Side-chain replacements in a minibinder against an AraC/XylS-type protein

The target is an HTH araC/xylS-type domain-containing protein from Hyphomicrobiales.

Target sequence: MRAVRLPSSQAVHAVIVASLRHGDATLDSTARALKISARTLQRHLGRMGTSHSEMLAKARLHIACRLLVDSSKRLSDIAKFLGYTNASSFSRAFVRLMKVQPVIYRRQQLARKHGQARHRRPCAIDR

Starting minibinder: QLVEVAKAMEAFGFTKKDQEEFEKYFKEYKEKHPDEDPNAIVSESMFRLLIKKDEEKKKKKKKQ

A model of the two together, with the target as the first chain:
Amino acid sequence: MRAVRLPSSQAVHAVIVASLRHGDATLDSTARALKISARTLQRHLGRMGTSHSEMLAKARLHIACRLLVDSSKRLSDIAKFLGYTNASSFSRAFVRLMKVQPVIYRRQQLARKHGQARHRRPCAIDR
Amino acid sequence: QLVEVAKAMEAFGFTKKDQEEFEKYFKEYKEKHPDEDPNAIVSESMFRLLIKKDEEKKKKKKKQ
Repeated sequence: MRAVRLPSSQAVHAVIVASLRHGDATLDSTARALKISARTLQRHLGRMGTSHSEMLAKARLHIACRLLVDSSKRLSDIAKFLGYTNASSFSRAFVRLMKVQPVIYRRQQLARKHGQARHRRPCAIDR
Repeated sequence: QLVEVAKAMEAFGFTKKDQEEFEKYFKEYKEKHPDEDPNAIVSESMFRLLIKKDEEKKKKKKKQ
């Protein structure tokens, strides 16, 4: 007989990132993949000092920064990849968290990648 | 743990090969950055897998 075990922080992070491409990045779908109830997951994340929405926002931001720098995807394609309705919604969320437009962030990071700028704004997840 | 992640990946329709690639990326990243937050390593490893699969989809569509 197996007791119900709470998922590791690593497992929750991985499921949330994976769910971005599944097209259903909800508390319910994450809990289902981890084989626990949504209430149990919500409580577990609260004990860790976070929430599903906070972890999702961080995951989206991390991936957004990587797509902006390591790909030539349009903002609309990045928005679609991350599960935003459209490029405008993505841009507003990005500016809210990073305090810079995604296009400007991309330009700044690409300049730094080629050794032109020394001061960069790190992705929030990397802190 | 990686076993928990691999099991959850099945729920999203990832193949066994996908799971093996994720584990390979995790191992590579962990060895290069042993002091890094394990959650960051997981996120980066999953990102690499998702990008690779997205690019493979595009190439297959273009070839047809």

All structures here are predictions, and the binding outcomes are computed from them rather than measured.

We begin with Q1Y/F47Y, taking the starting design as the baseline. The binder's Q1 only grazes target S8 and Q10, while its F47, on helix 3, packs against target I63, R66 and L67. With these replacements, the predicted interaction is essentially undisturbed. Y1 rests on target Q10 and Y47 keeps the phenylalanine's partners, so the site seems to accept either ring. The baseline stays.

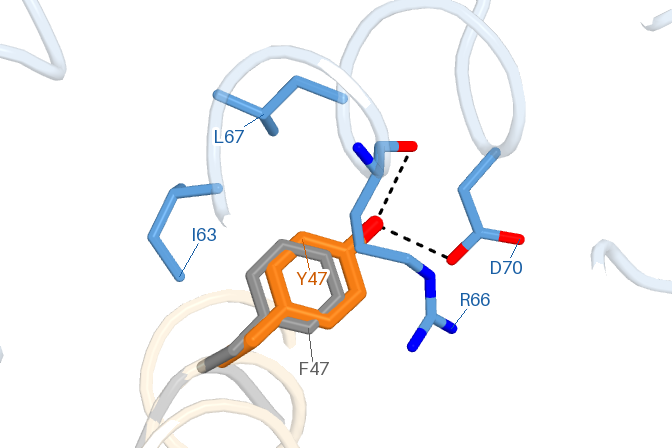
F47Y beside target I63, R66, L67 and D70, with the old side chain in gray, the new in orange and target residues in blue. The close-ups each come from a single predicted structure, whose polar contacts are dashed; the text follows the consensus of the predictions, so the two can differ.

P38H replaces a proline on the binder's helix 3 that packs against target Q10. Predicted binding remains comparable, and the replacement is not kept. Histidine hardly reaches Q10, which suggests that this packing contributes little.

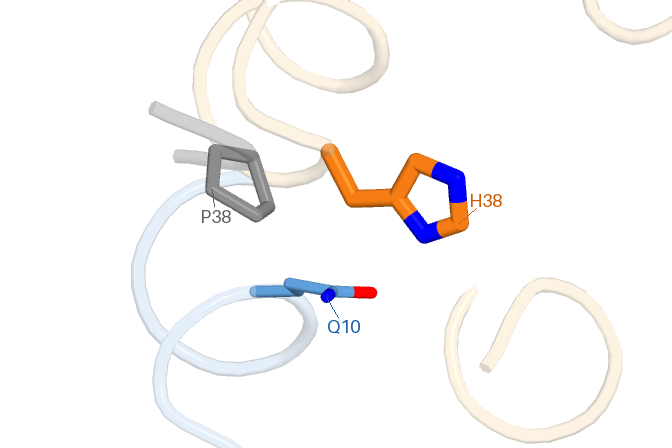
P38H and target Q10.

Q1L/F47Q changes the binder's loosely engaged first residue and the ring lying on target I63, R66 and L67. The pair is a setback for predicted binding and is dropped. The model finds no reliable placement for the binder, so there are no new contacts to read. I suspect polar glutamine is a poor substitute on this largely hydrophobic patch, but Q1L is not tested separately.

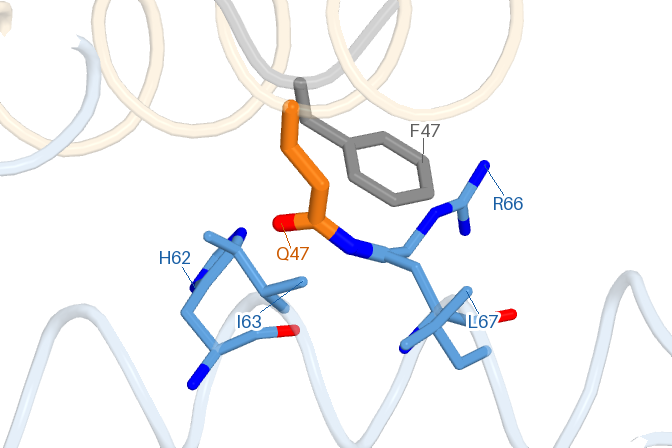
F47Q with target H62, I63, R66 and L67.

In E4V/E44W, the binder gives up two glutamates: E4 hydrogen-bonds to target S8, and E44 hydrogen-bonds to target H62 and forms a salt bridge with R66. Set against the baseline, this variant is predicted to be an equivalent binder, and it is not adopted. V4 packs on target A11, while W44 lies against H62 and R66 and bonds to the H62 backbone. New packing may be making up for the lost polar interactions.

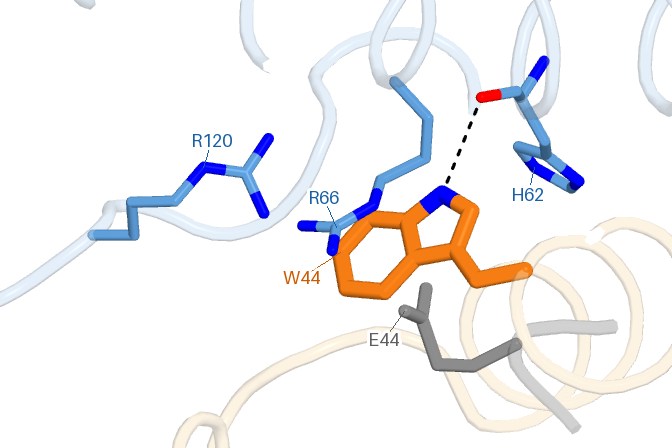
E44W with target H62, R66 and R120.

P38D puts an acid in place of the binder proline that rests on target Q10. The target is expected to be bound about as well as before, so proline stays. Aspartate also packs against Q10, and the position appears fairly indifferent to side-chain chemistry.

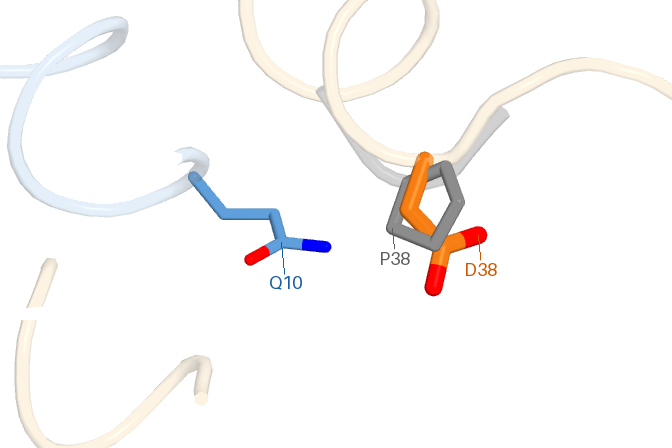
P38D and target Q10.

A8S adds a hydroxyl to a binder alanine on helix 1, at the fringe of target V15, A33 and L34. The modelled interaction is little changed, and the baseline stands. Serine merely brushes V15 and A33 and finds no hydrogen-bond partner on the target, which probably explains the lack of effect.

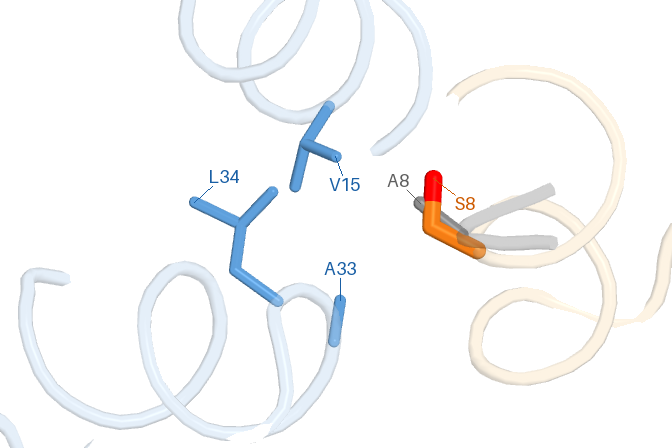
A8S near target V15, A33 and L34.

Q1A/E44K trims the binder's first residue, near target S8 and Q10, and reverses the charge of the glutamate paired with target H62 and R66. Predicted binding deteriorates, and the variant is discarded. No trustworthy complex emerges. Repulsion between lysine and target R66 is a plausible cause, though a contribution from Q1A cannot be excluded.

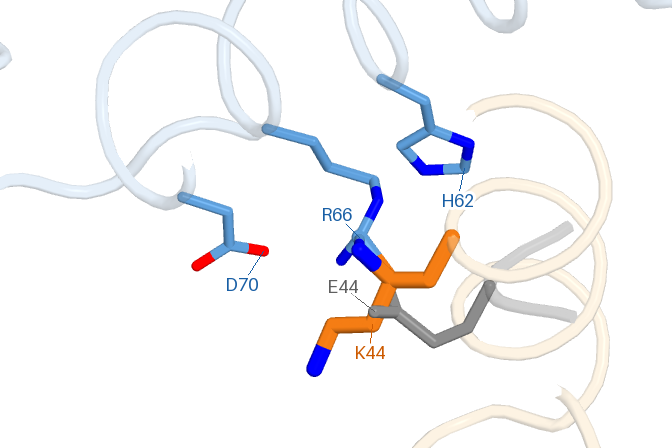
E44K with target H62, R66 and D70.

F12R/V42A alters two hydrophobic binder residues. F12, on helix 1, covers target V15, A18, S19, H22 and A33, and V42, on helix 3, sits against target Q10, H13 and A14. Together the replacements improve predicted binding, and this becomes the baseline. R12 hydrogen-bonds to target S19 and the S29 backbone while still packing on A33, and A42 retains only Q10. Arginine may suit this partly polar surface, or the smaller alanine may let helix 3 settle; the variant cannot tell us which.

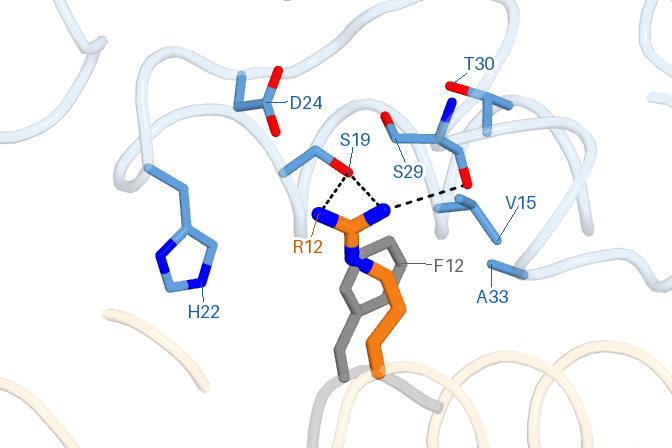
F12R among target V15, S19, H22, D24, S29, T30 and A33.

A11N lengthens a binder side chain that, in this baseline, only skims target A33. The variant is predicted to be a stronger binder and is carried forward. N11 hydrogen-bonds to the backbone of target A33 and packs against A33 and K35. The likely benefit is that an amide can reach and satisfy a backbone group, which a methyl cannot do.

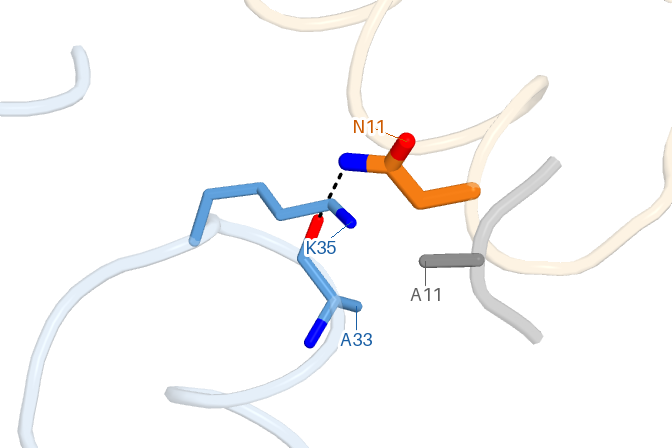
A11N with target A33 and K35.

N39H/D54Q changes two polar residues on the binder's helix 3. N39 hydrogen-bonds to target S9 and the Q10 backbone and packs on S9 and H13, while D54 forms a salt bridge with target R21. After the change, the target is expected to be bound less well, so the baseline holds. H39 keeps the packing without the hydrogen bonds, and Q54 trades the salt bridge for contact with target F81. The lost charge pair or the bulkier ring could be responsible.

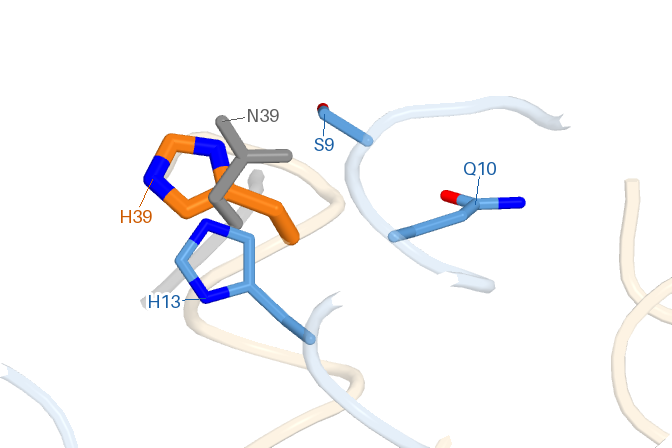
N39H with target S9, Q10 and H13.

N39G removes that same binder side chain, with its hydrogen bonds to target S9 and Q10. The predicted interaction is reinforced, and glycine joins the baseline. G39 makes only glancing contact with target S9, Q10 and H13, while binder E4 gains packing on target S8 and A11. The local contacts do not explain the gain, though relief of crowding would fit both this result and the histidine variant. The asparagine's hydrogen bonds are evidently dispensable in the model.

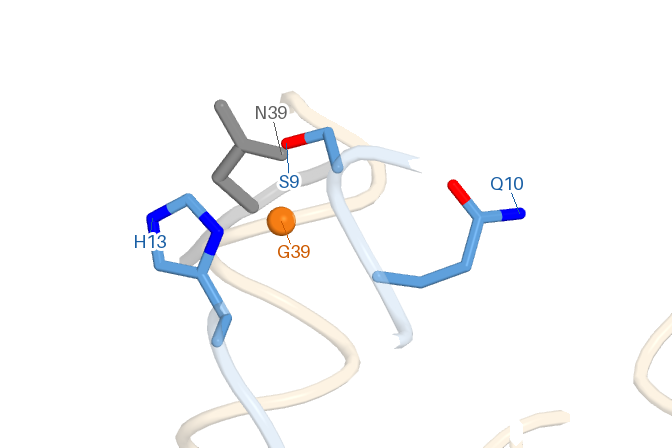
N39G with target S9, Q10 and H13.

F47Y now comes alone, at the binder ring that packs on target I63, R66 and L67. Computed binding remains comparable, and phenylalanine stays. Tyrosine holds those contacts and also reaches target F81. As before, the ring seems to do the work, with the hydroxyl adding little.

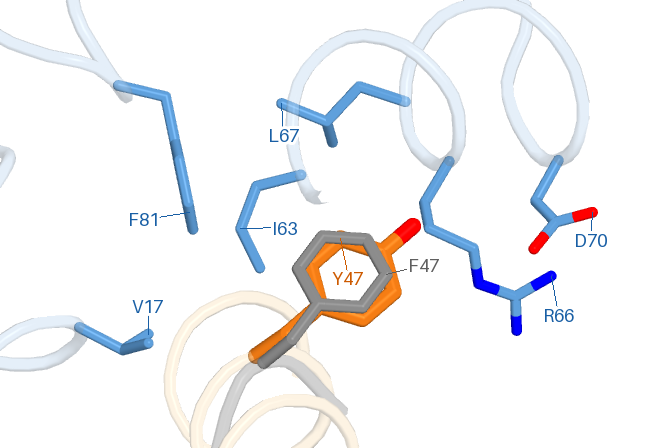
F47Y among target V17, I63, R66, L67, D70 and F81.

R12L/S43A removes two polar binder side chains. In the current baseline, R12 packs on target S19 and A33 and forms a salt bridge with D24, while S43 lies just within reach of target H13 and V17. The pair is neutral for predicted binding and is not retained. L12 packs on target V15 and A33, and A43 remains marginal. Hydrophobic contact can apparently stand in for the salt bridge, which cautions against crediting the earlier gain to arginine's charge.

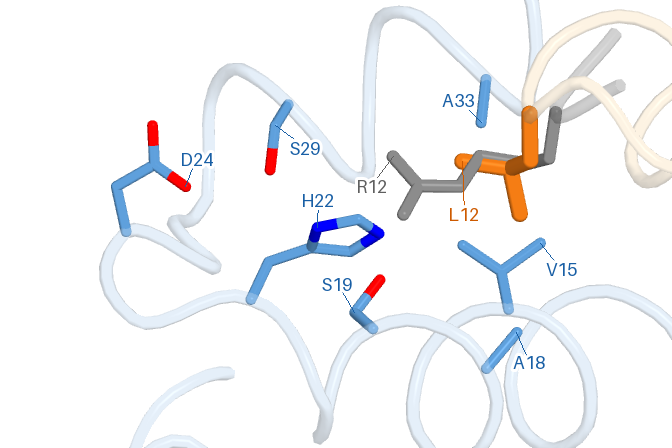
R12L among target V15, A18, S19, H22, D24, S29 and A33.

K58Q neutralizes a binder lysine that sits close to the like charge of target K73. The variant is predicted to bind about as well as the baseline, which is kept. Q58 makes no lasting contact with the target. Any repulsion was probably weak, as one might expect between flexible lysines at the edge of an interface.

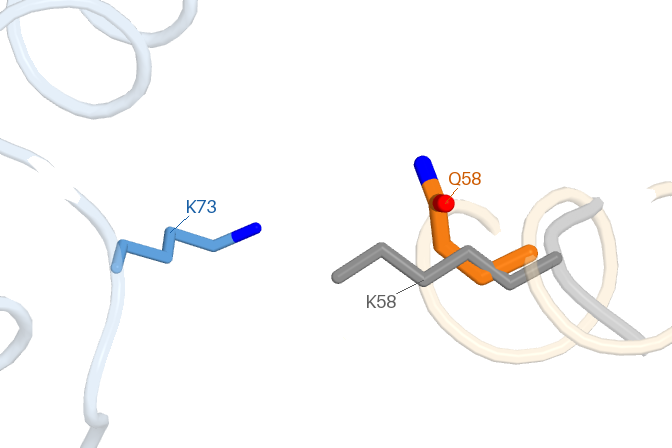
K58Q and target K73.

L2S replaces a leucine on the binder's helix 1 that has no consistent target contact. The target should be bound equally well, according to the prediction, and leucine remains. Serine is just as uninvolved, so the position appears to lie outside the interface.

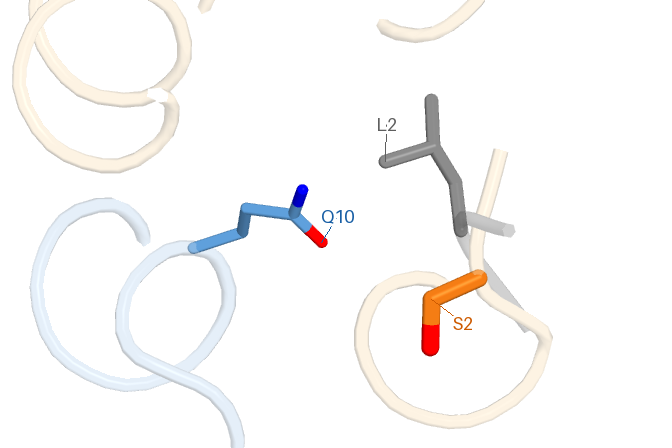
L2S and target Q10.

F14N/E44W replaces the binder's loop phenylalanine, which packs on target A18, and the glutamate that engages target H62 and R66. The modelled interaction is undermined, and the variant is set aside. N14 loses steady contact with the target, and W44 packs on H62 and R66 without a hydrogen bond or salt bridge. Since tryptophan was tolerated earlier, I lean toward the loss of F14 as the cause, but the baseline and the accompanying replacement both differ.

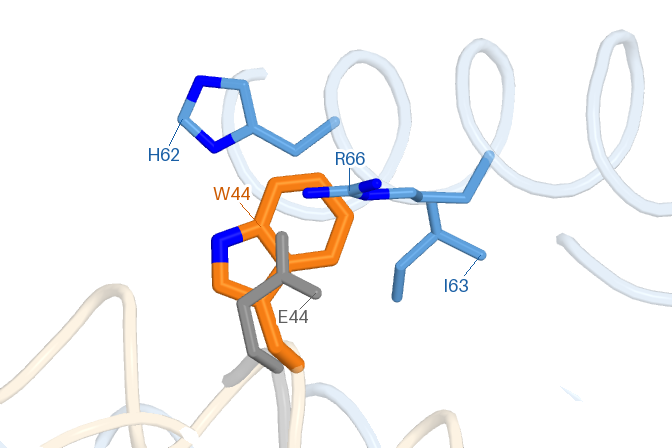
E44W with target H62, I63 and R66.

A40F/E44D enlarges a binder alanine with no stable target contact and shortens the acid paired with target H62 and R66. Predicted binding improves, and the variant becomes the baseline. F40 packs against target H62 and R127, while D44 preserves both the hydrogen bond to H62 and the salt bridge to R66. Adding an aromatic surface while keeping the charge pair is a reasonable explanation, although neither replacement is tested alone.

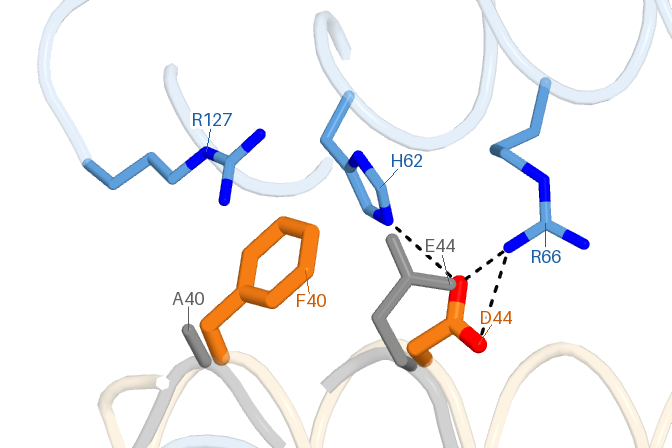
A40F/E44D with target H62, R66 and R127.

That variant is the best of the run. It carries A11N/F12R/N39G/A40F/V42A/E44D, has a confidently modelled interface and is predicted to bind far better than the starting design.

Final minibinder: QLVEVAKAMENRGFTKKDQEEFEKYFKEYKEKHPDEDPGFIASDSMFRLLIKKDEEKKKKKKKQ

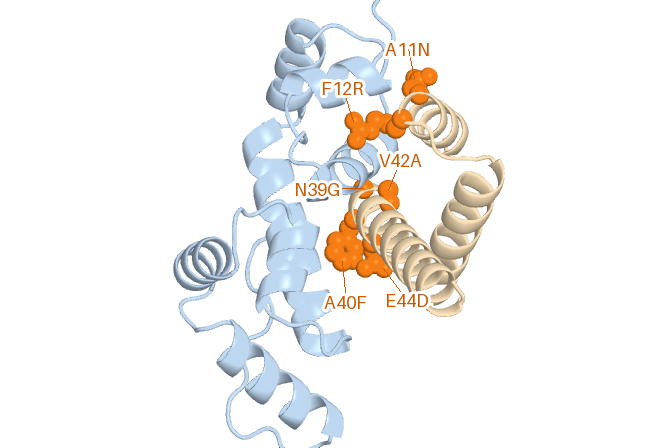
The final complex, with the target in pale blue, the binder in pale orange and side chains that differ from the start as orange spheres.

For this target, the predictions favor a hydrophobic face on the binder's helix 3, with M46, F47, L50 and I51 covering target A14, V17, A18, I63, L67 and F81. Of those binder positions only 47 is varied, and it accepts phenylalanine or tyrosine. Around this face, the best model has an aromatic ring at binder position 40 against target H62 and R127, and acids at 44 and 54 facing target R66 and R21.

The predictions also favor small residues opposite the target's Q10 and H13: glycine at binder position 39 and, less certainly, alanine at 42. On helix 1, asparagine at 11 is favored and reaches the target's A33 backbone, while 12 can be arginine or leucine. Binder positions 2, 8, 38 and 58 offer little with the replacements tried. The choices to avoid, each seen only within a pair predicted to weaken binding, are glutamine at 47, lysine at 44, histidine at 39, and loss of the acid at 54 or the ring at 14.